Side-chain choices for a minibinder against a YopX domain protein

A site built largely from beta strands and loops poses a mixed chemical problem: a binder must cover exposed nonpolar side chains without stranding the charges and backbone groups among them. Our target, a YopX protein domain-containing protein, presents such a site to a 73-residue minibinder made of a long loop and three helices. All structures and effects here come from computation, not experiment.

Target sequence: MRYRKKPVEIEAVQWNGRNFEDVYSLCGRSQLNYDEETNTLYILTLEGVMRADEGCYIIKGIHGEIYPCKEDIFNDTYEAIGPQNIVGFRSVLDSM

Starting binder: GEEDEEAGYWPFNKTGGEPVGGATKDISSKRRAEIRALFDAALEKYEPKEVIPAMAQKSPKKRIAALKKLLAQ

A model of the two together, with the target as the first chain:
Amino acid sequence: MRYRKKPVEIEAVQWNGRNFEDVYSLCGRSQLNYDEETNTLYILTLEGVMRADEGCYIIKGIHGEIYPCKEDIFNDTYEAIGPQNIVGFRSVLDSM
Amino acid sequence: GEEDEEAGYWPFNKTGGEPVGGATKDISSKRRAEIRALFDAALEKYEPKEVIPAMAQKSPKKRIAALKKLLAQ
Repeated sequence: MRYRKKPVEIEAVQWNGRNFEDVYSLCGRSQLNYDEETNTLYILTLEGVMRADEGCYIIKGIHGEIYPCKEDIFNDTYEAIGPQNIVGFRSVLDSM
Repeated sequence: GEEDEEAGYWPFNKTGGEPVGGATKDISSKRRAEIRALFDAALEKYEPKEVIPAMAQKSPKKRIAALKKLLAQ
């Protein structure tokens, strides 16, 4: 028996070191801390504090959780969908 | 008696992010719920930068203690 996991769609913004407004629009500021002196974005998660390096993606998961993902891992894992800037893990949309 | 010994079942632990101080994947459902409640309370009262030392604690037990200490001041 072979099975395929149902696809999920997430929202993400690539952190470029200065587009804080895009990140803020994605997830608000309550879980974020930007250190201007080091140009470093921190994300407070239930599992700890994570550093978001320039070039990584900030992901808003389907349960609203916020976490960083390295660019290479993101590109291997997700693809853009539709004409809007919505990014999802696409495999099979039809489960019938 | 516990059936849901929660482990890092989400692929988020494979995102390559760099933890500050440490991150743990072995948080029970009960402990996770307690941390969520304390975390939400702390962020309502304090700016994120003031909460970071507590959330950067490596163990969930120490994280809970640090959050409680922060909220008690």

Each round mutates the reference, the best binder so far, and its mutations are carried forward only if the variant outranks it.

Round 1 makes I35L in helix 1, where Ile35 grazes target Leu46. The predicted effect on binding is favorable, and this becomes the reference. Leu35 rests against Leu46, probably because moving the branch outward along the side chain improves the fit. Binder Pro11 also gains contact with target Tyr67, and binder Glu18 a salt bridge to target Lys70.

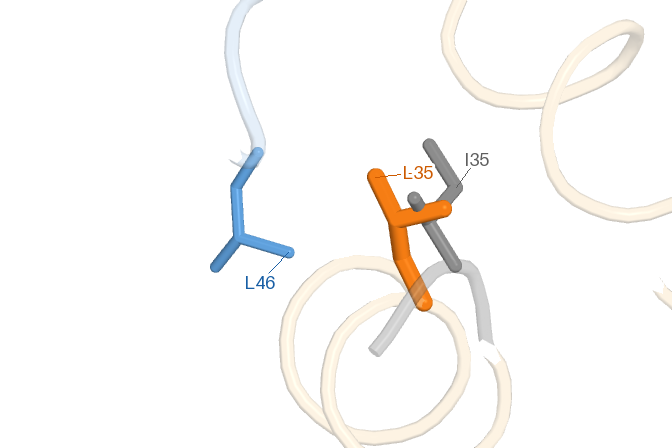
I35L beside target Leu46, with the old side chain gray, the new one orange and the target blue. Each close-up shows one of several predicted models, with close polar atoms joined by dashes; only those that persist from model to model count as bonds in the text.

Round 2 tries P48V in helix 2, where Pro48 lies against target Ser30 and Leu32. Next to the reference, the variant is predicted to bind far worse. It cannot be placed reliably, so the reason is uncertain, but proline's rigid ring may shape this part of the helix.

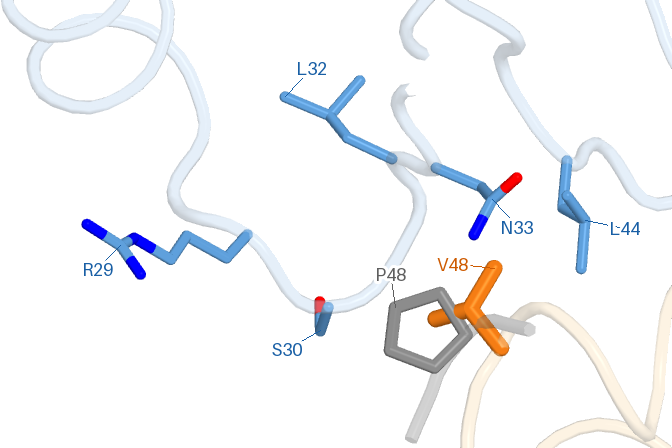
P48V with target Ser30, Leu32, Asn33 and Leu44.

Round 3 combines W10Y+L35I+F39W. Loop residue Trp10 touches target Thr45, Leu46, Glu47 and Glu65; in helix 1, Leu35 meets target Leu46 and Phe39 covers target Leu44 through Leu46. The computed outcome is a steep decline in binding. No dependable pose emerges, and although L35I reverses round 1, the blame cannot be apportioned.

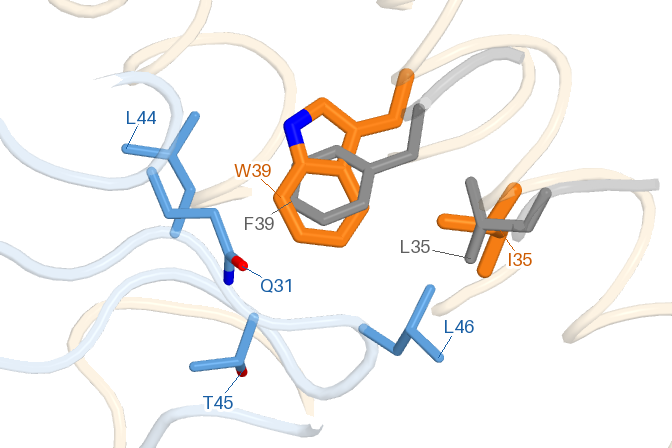
F39W and L35I with target Gln31, Leu44, Thr45 and Leu46.

Round 4 makes L43H in helix 1, where Leu43 contacts target Ser30. Compared with the reference, this binder shows a large loss of predicted affinity. Its placement is unresolved; a flat, polar imidazole may be a poor substitute for an aliphatic side chain here.

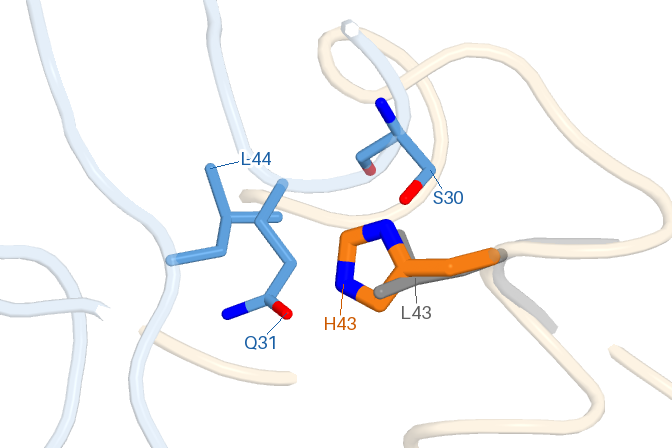
L43H with target Ser30, Gln31 and Leu44.

Round 5 tries Y9N in the loop, where Tyr9 leans on target His63. The modelled effect on binding is roughly null. Asn9 finds no lasting partner, and the binder shifts, losing packing from its Pro11 and Thr15 to target Tyr67 and from Thr15 to target Cys69.

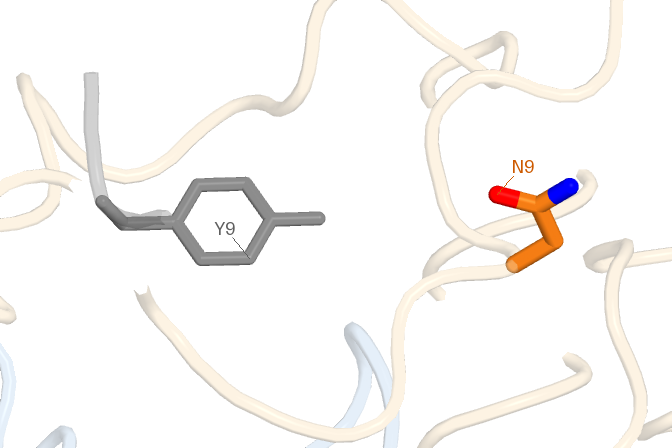
Y9N, with the old binder laid onto the new pose.

Round 6 combines Y9H+K14W+V20L in the loop. Tyr9 touches target His63, Lys14 brushes target Ile73, and Val20 contacts target Tyr42 and Val49, pairing backbones with the latter. The variant is expected to bind about as well as the reference. In a shifted pose, His9 and Leu20 have no steady contacts, while Trp14 covers target Met50 and Pro68 and hydrogen-bonds to the Pro68 backbone. Gains may offset losses.

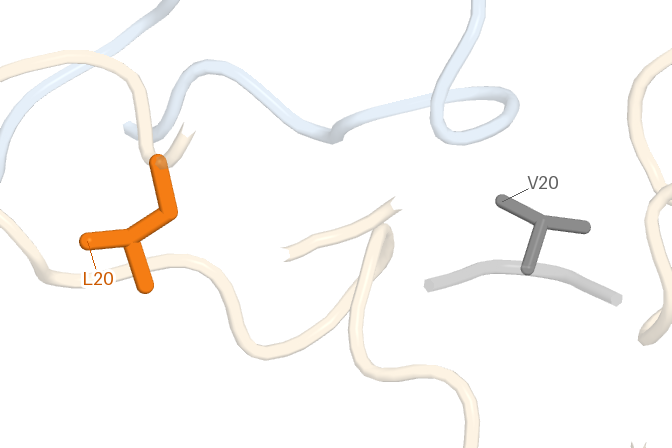
V20L, with the old binder laid onto the new pose.

Round 7 makes Y9A, removing the ring that meets target His63. The prediction is essentially no change in binding. Ala9 makes no stable contact and the pose again moves. Three replacements now suggest that this tyrosine is dispensable.

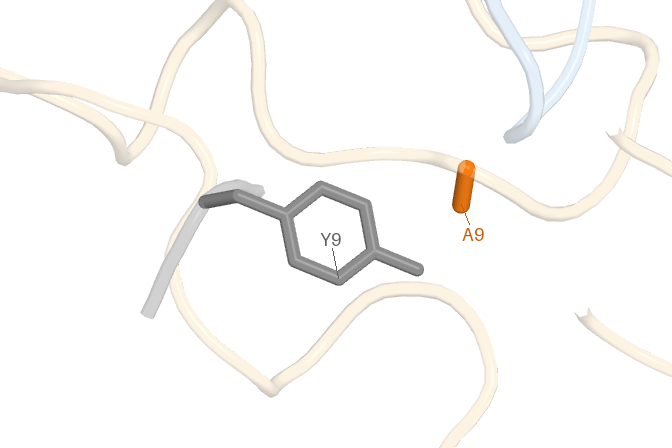
Y9A, with the old binder laid onto the new pose.

Round 8 tries G17A in the loop, where Gly17 scarcely reaches target Met50 and Pro68. This binder shows a gain in predicted affinity and becomes the reference. The added methyl sits against Pro68 and may also restrain the loop. That apparently outweighs binder Glu18 losing its backbone hydrogen bond to target Arg51 and its salt bridge to target Lys70.

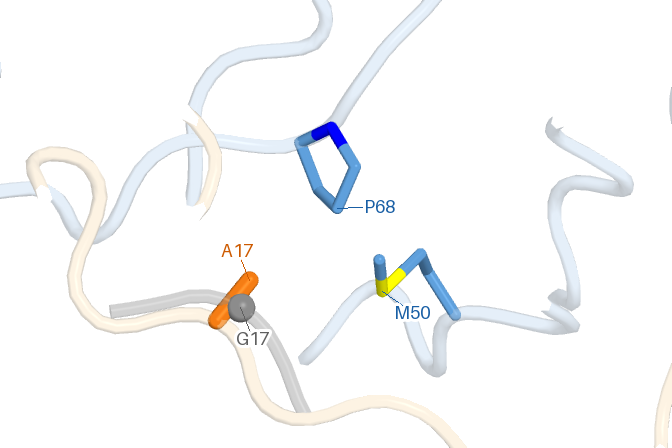
G17A with target Met50 and Pro68.

Round 9 makes M55H in helix 2, where Met55 rests on target Leu46. The computed effect on binding is strongly unfavorable. There is no trustworthy pose to inspect, but a stiff, polar ring plausibly cannot mold itself to a leucine as flexible methionine can.

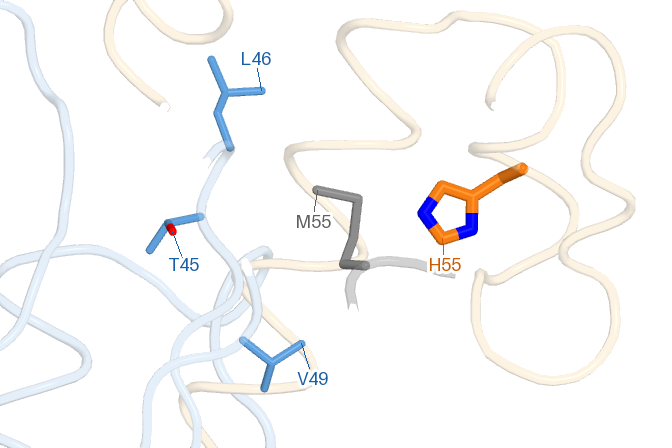
M55H laid onto the earlier pose, with target Thr45, Leu46 and Val49.

Round 10 combines Y9F+K14R+A56T. Tyr9 now has no steady partner, Lys14 skims target Ile73, and Ala56 in helix 2 just reaches target Val49. Variant and reference are predicted to bind about equally well. Phe9 stays free, Arg14 grazes target Cys69 and Ile73, and Thr56 settles against Val49 without evident net benefit.

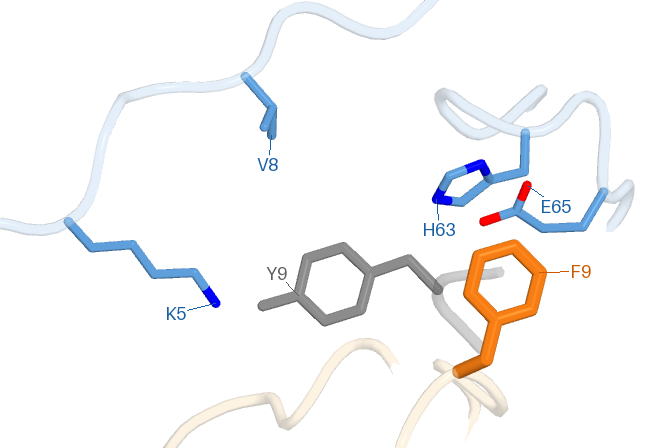
Y9F with target Lys5, Val8, His63 and Glu65.

Round 11 combines Y9K+E18F+L35F. Tyr9 is unengaged, loop residue Glu18 lightly touches target Val49 and Met50, and Leu35 contacts target Leu46. The outcome is a sharp decline in modelled binding. Lys9 is free, Phe18 only brushes Met50 and Phe35 still meets Leu46, but the pose shifts and binder Val20 loses its packing on Val49. Aromatic bulk may be responsible, though no mutation is isolated.

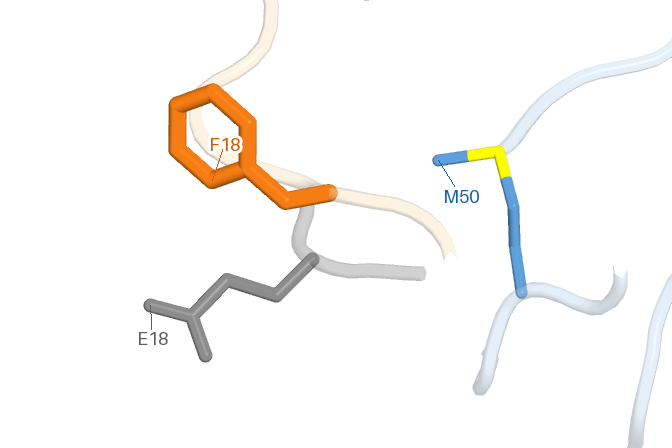
E18F with target Met50.

Round 12 combines P19T+D26N+F39R. In the loop, Pro19 contacts target Met50 and Asp26 has no steady partner, while Phe39 covers target Leu44 through Leu46. Predicted affinity rises, and all three mutations enter the reference. Thr19 keeps Met50 and Asn26 remains free. Arg39 lies along target Gln31 and Leu46, hydrogen-bonds to the Leu44 backbone and forms a salt bridge with target Glu65. Arginine's nonpolar stem and charged tip seem suited to this mixed patch, but the credit may be shared, since binder Glu18 also re-engages target Arg51.

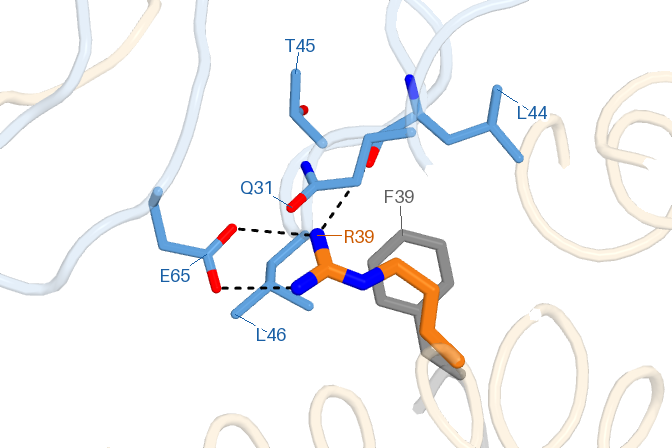
F39R with target Gln31, Leu44, Leu46 and Glu65.

Round 13 makes K49S in helix 2, where Lys49 has only glancing contact with target Asn33. The expected effect on binding is about null. Ser49 touches Asn33 just as lightly, suggesting that the charge contributes little.

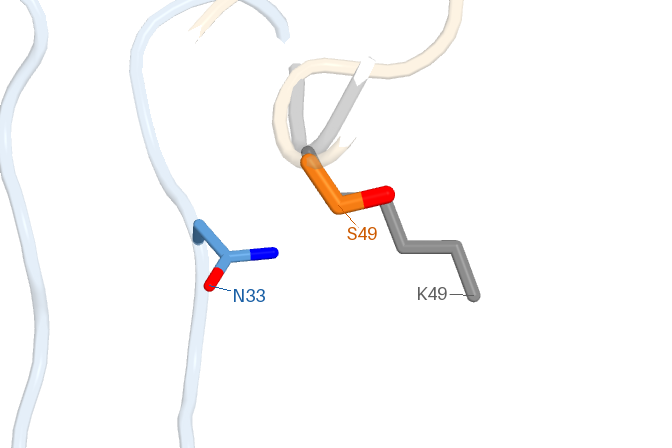
K49S with target Asn33.

Round 14 tries K49R on the same lysine beside target Asn33. The variant is modelled to bind much as the reference does. Arg49 also merely grazes Asn33, so this position seems indifferent to length too.

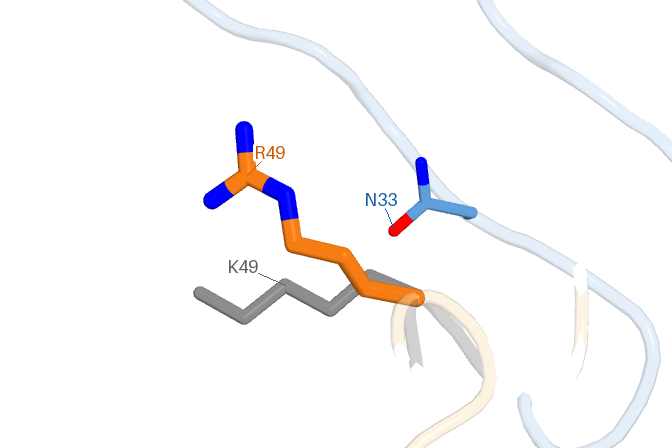
K49R with target Asn33.

Round 15 makes R39M, replacing the arginine that engages target Gln31, Leu44, Leu46 and Glu65. The predicted outcome is a decline in binding. Met39 retains only Leu46, and binder Arg36 also loses its salt bridge to Glu65. Methionine roughly mimics arginine's stem, so this single mutation argues that the charged, hydrogen-bonding tip matters.

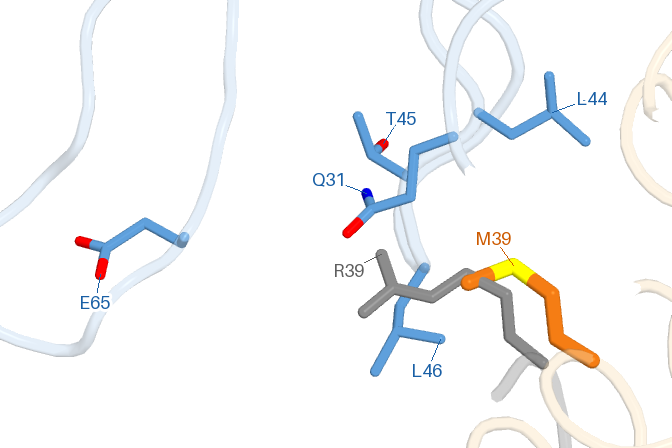
R39M with target Gln31, Leu44, Leu46 and Glu65.

Round 16 combines E3D+G8A+T15I in the loop. Glu3 and Gly8 lack stable contacts; Thr15 lies against target Tyr67 and Cys69 and hydrogen-bonds to the backbones of target Pro68 and Lys70. Computed affinity is essentially unchanged. Asp3 and Ala8 stay free, and Ile15 keeps everything except the Pro68 bond, so threonine's hydroxyl appears optional.

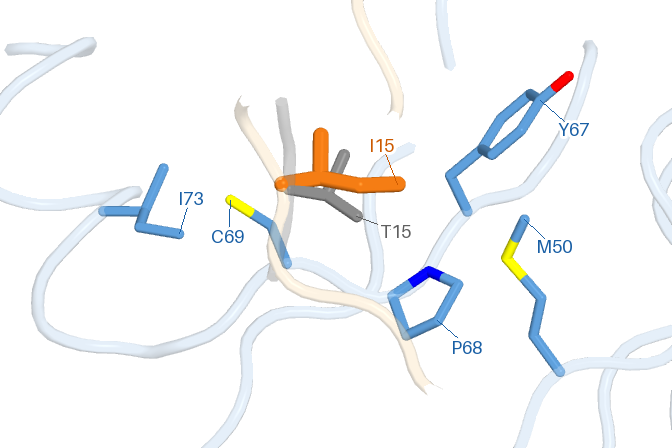
T15I with target Tyr67, Pro68 and Cys69.

Round 17 combines E18R+V20L+P48E. Glu18 holds target Arg51 by a salt bridge and a backbone hydrogen bond, Val20 meets target Tyr42 and Val49, and Pro48 meets target Ser30 and Leu32. The predicted effect on binding is very unfavorable, and no reliable placement results. Repulsion between binder Arg18 and target Arg51 is plausible, though round 2 suggests that losing the proline could suffice.

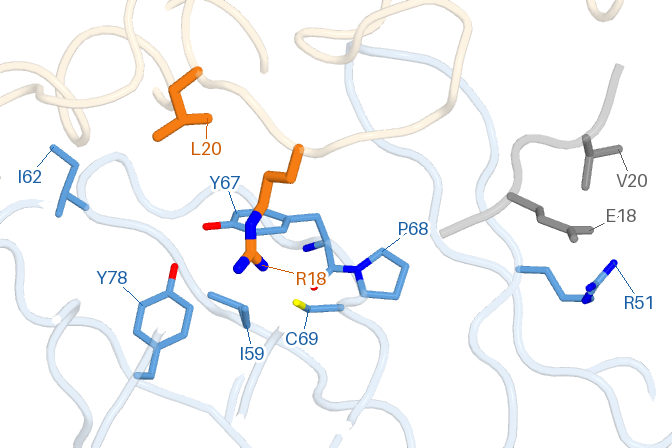
E18R and V20L laid onto the earlier pose, with target residues including Arg51, Tyr67 and Pro68.

Round 18 makes I27P in the loop, where Ile27 contacts target Glu47. The variant is predicted to bind better than the reference and replaces it. Pro27 touches both target Leu46 and Glu47, and binder Asn26 now reaches Glu47, although some other contacts to that glutamate lapse. Proline may hold the loop in a shape that fits.

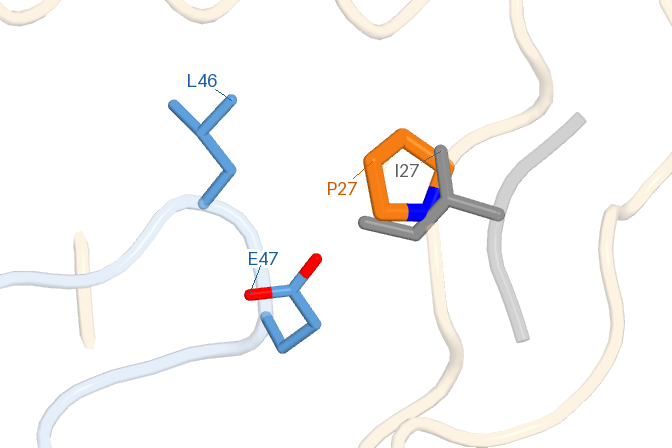
I27P with target Leu46 and Glu47.

Round 19 combines W10Y+P27M+R63Y. Trp10 now contacts target Glu47 and Met50, and Pro27 contacts target Leu46 and Glu47. Arg63 in helix 3 touches that glutamate and hydrogen-bonds to the Leu46 backbone. Modelled binding declines heavily. Tyr10 only brushes target Tyr67, Met27 disengages, and Tyr63 skims target Thr45, Leu46 and Gly48. The hold around Glu47 seems to unravel, but the mutations' shares cannot be separated.

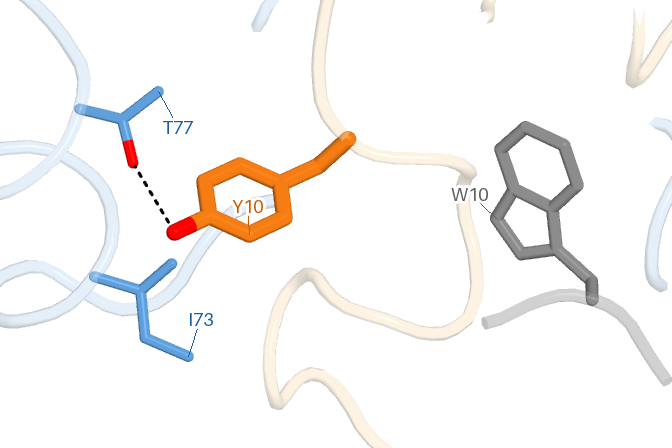
W10Y with target Ile73 and Thr77, the old binder laid onto the new pose.

The best design overall is that of round 18, which carries G17A+P19T+D26N+I27P+I35L+F39R and is predicted to bind far better than the start.

Final binder: GEEDEEAGYWPFNKTGAETVGGATKNPSSKRRAELRALRDAALEKYEPKEVIPAMAQKSPKKRIAALKKLLAQ

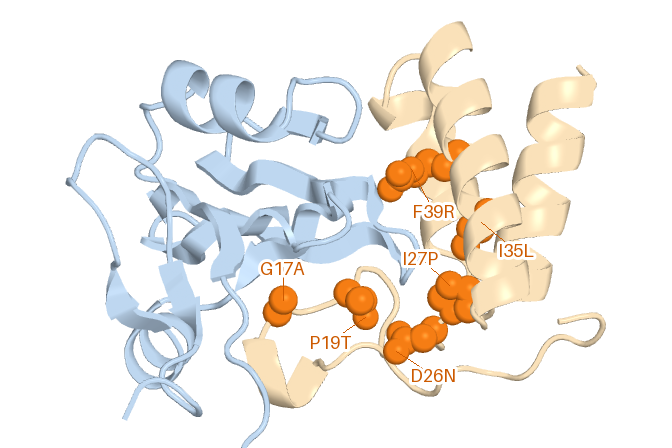
The final complex, with the target pale blue, the binder pale orange and side chains that differ from the start as orange spheres.

The predictions favor a binder that surrounds target Leu46 and Glu47. In the best design, binder Pro27 and Leu35 supply compact nonpolar packing, supported by Trp10, while binder Arg32 pairs with the glutamate and Arg63 bonds to the leucine's backbone. At binder position 39, arginine is preferred, apparently because it both packs and reaches target Glu65 and the Leu44 backbone.

Along the binder's loop, the models favor alanine over glycine at 17, against target Pro68, and accept threonine or isoleucine at 15. Binder Glu18 and Val20 pair backbones with target Arg51 and Val49, though neither is mutated alone. Binder positions 9, 14 and 49 appear permissive.

In the helices, the predictions favor keeping binder Leu43, Pro48 and Met55, nonpolar residues that cover the target around Gln31, Leu32 and Leu44. They argue against histidine at 43 or 55 and against replacing Pro48. More tentatively, because the evidence comes from combined mutations, they also disfavor phenylalanine at 35, tryptophan at 39, tyrosine at 63 and a positive charge facing target Arg51.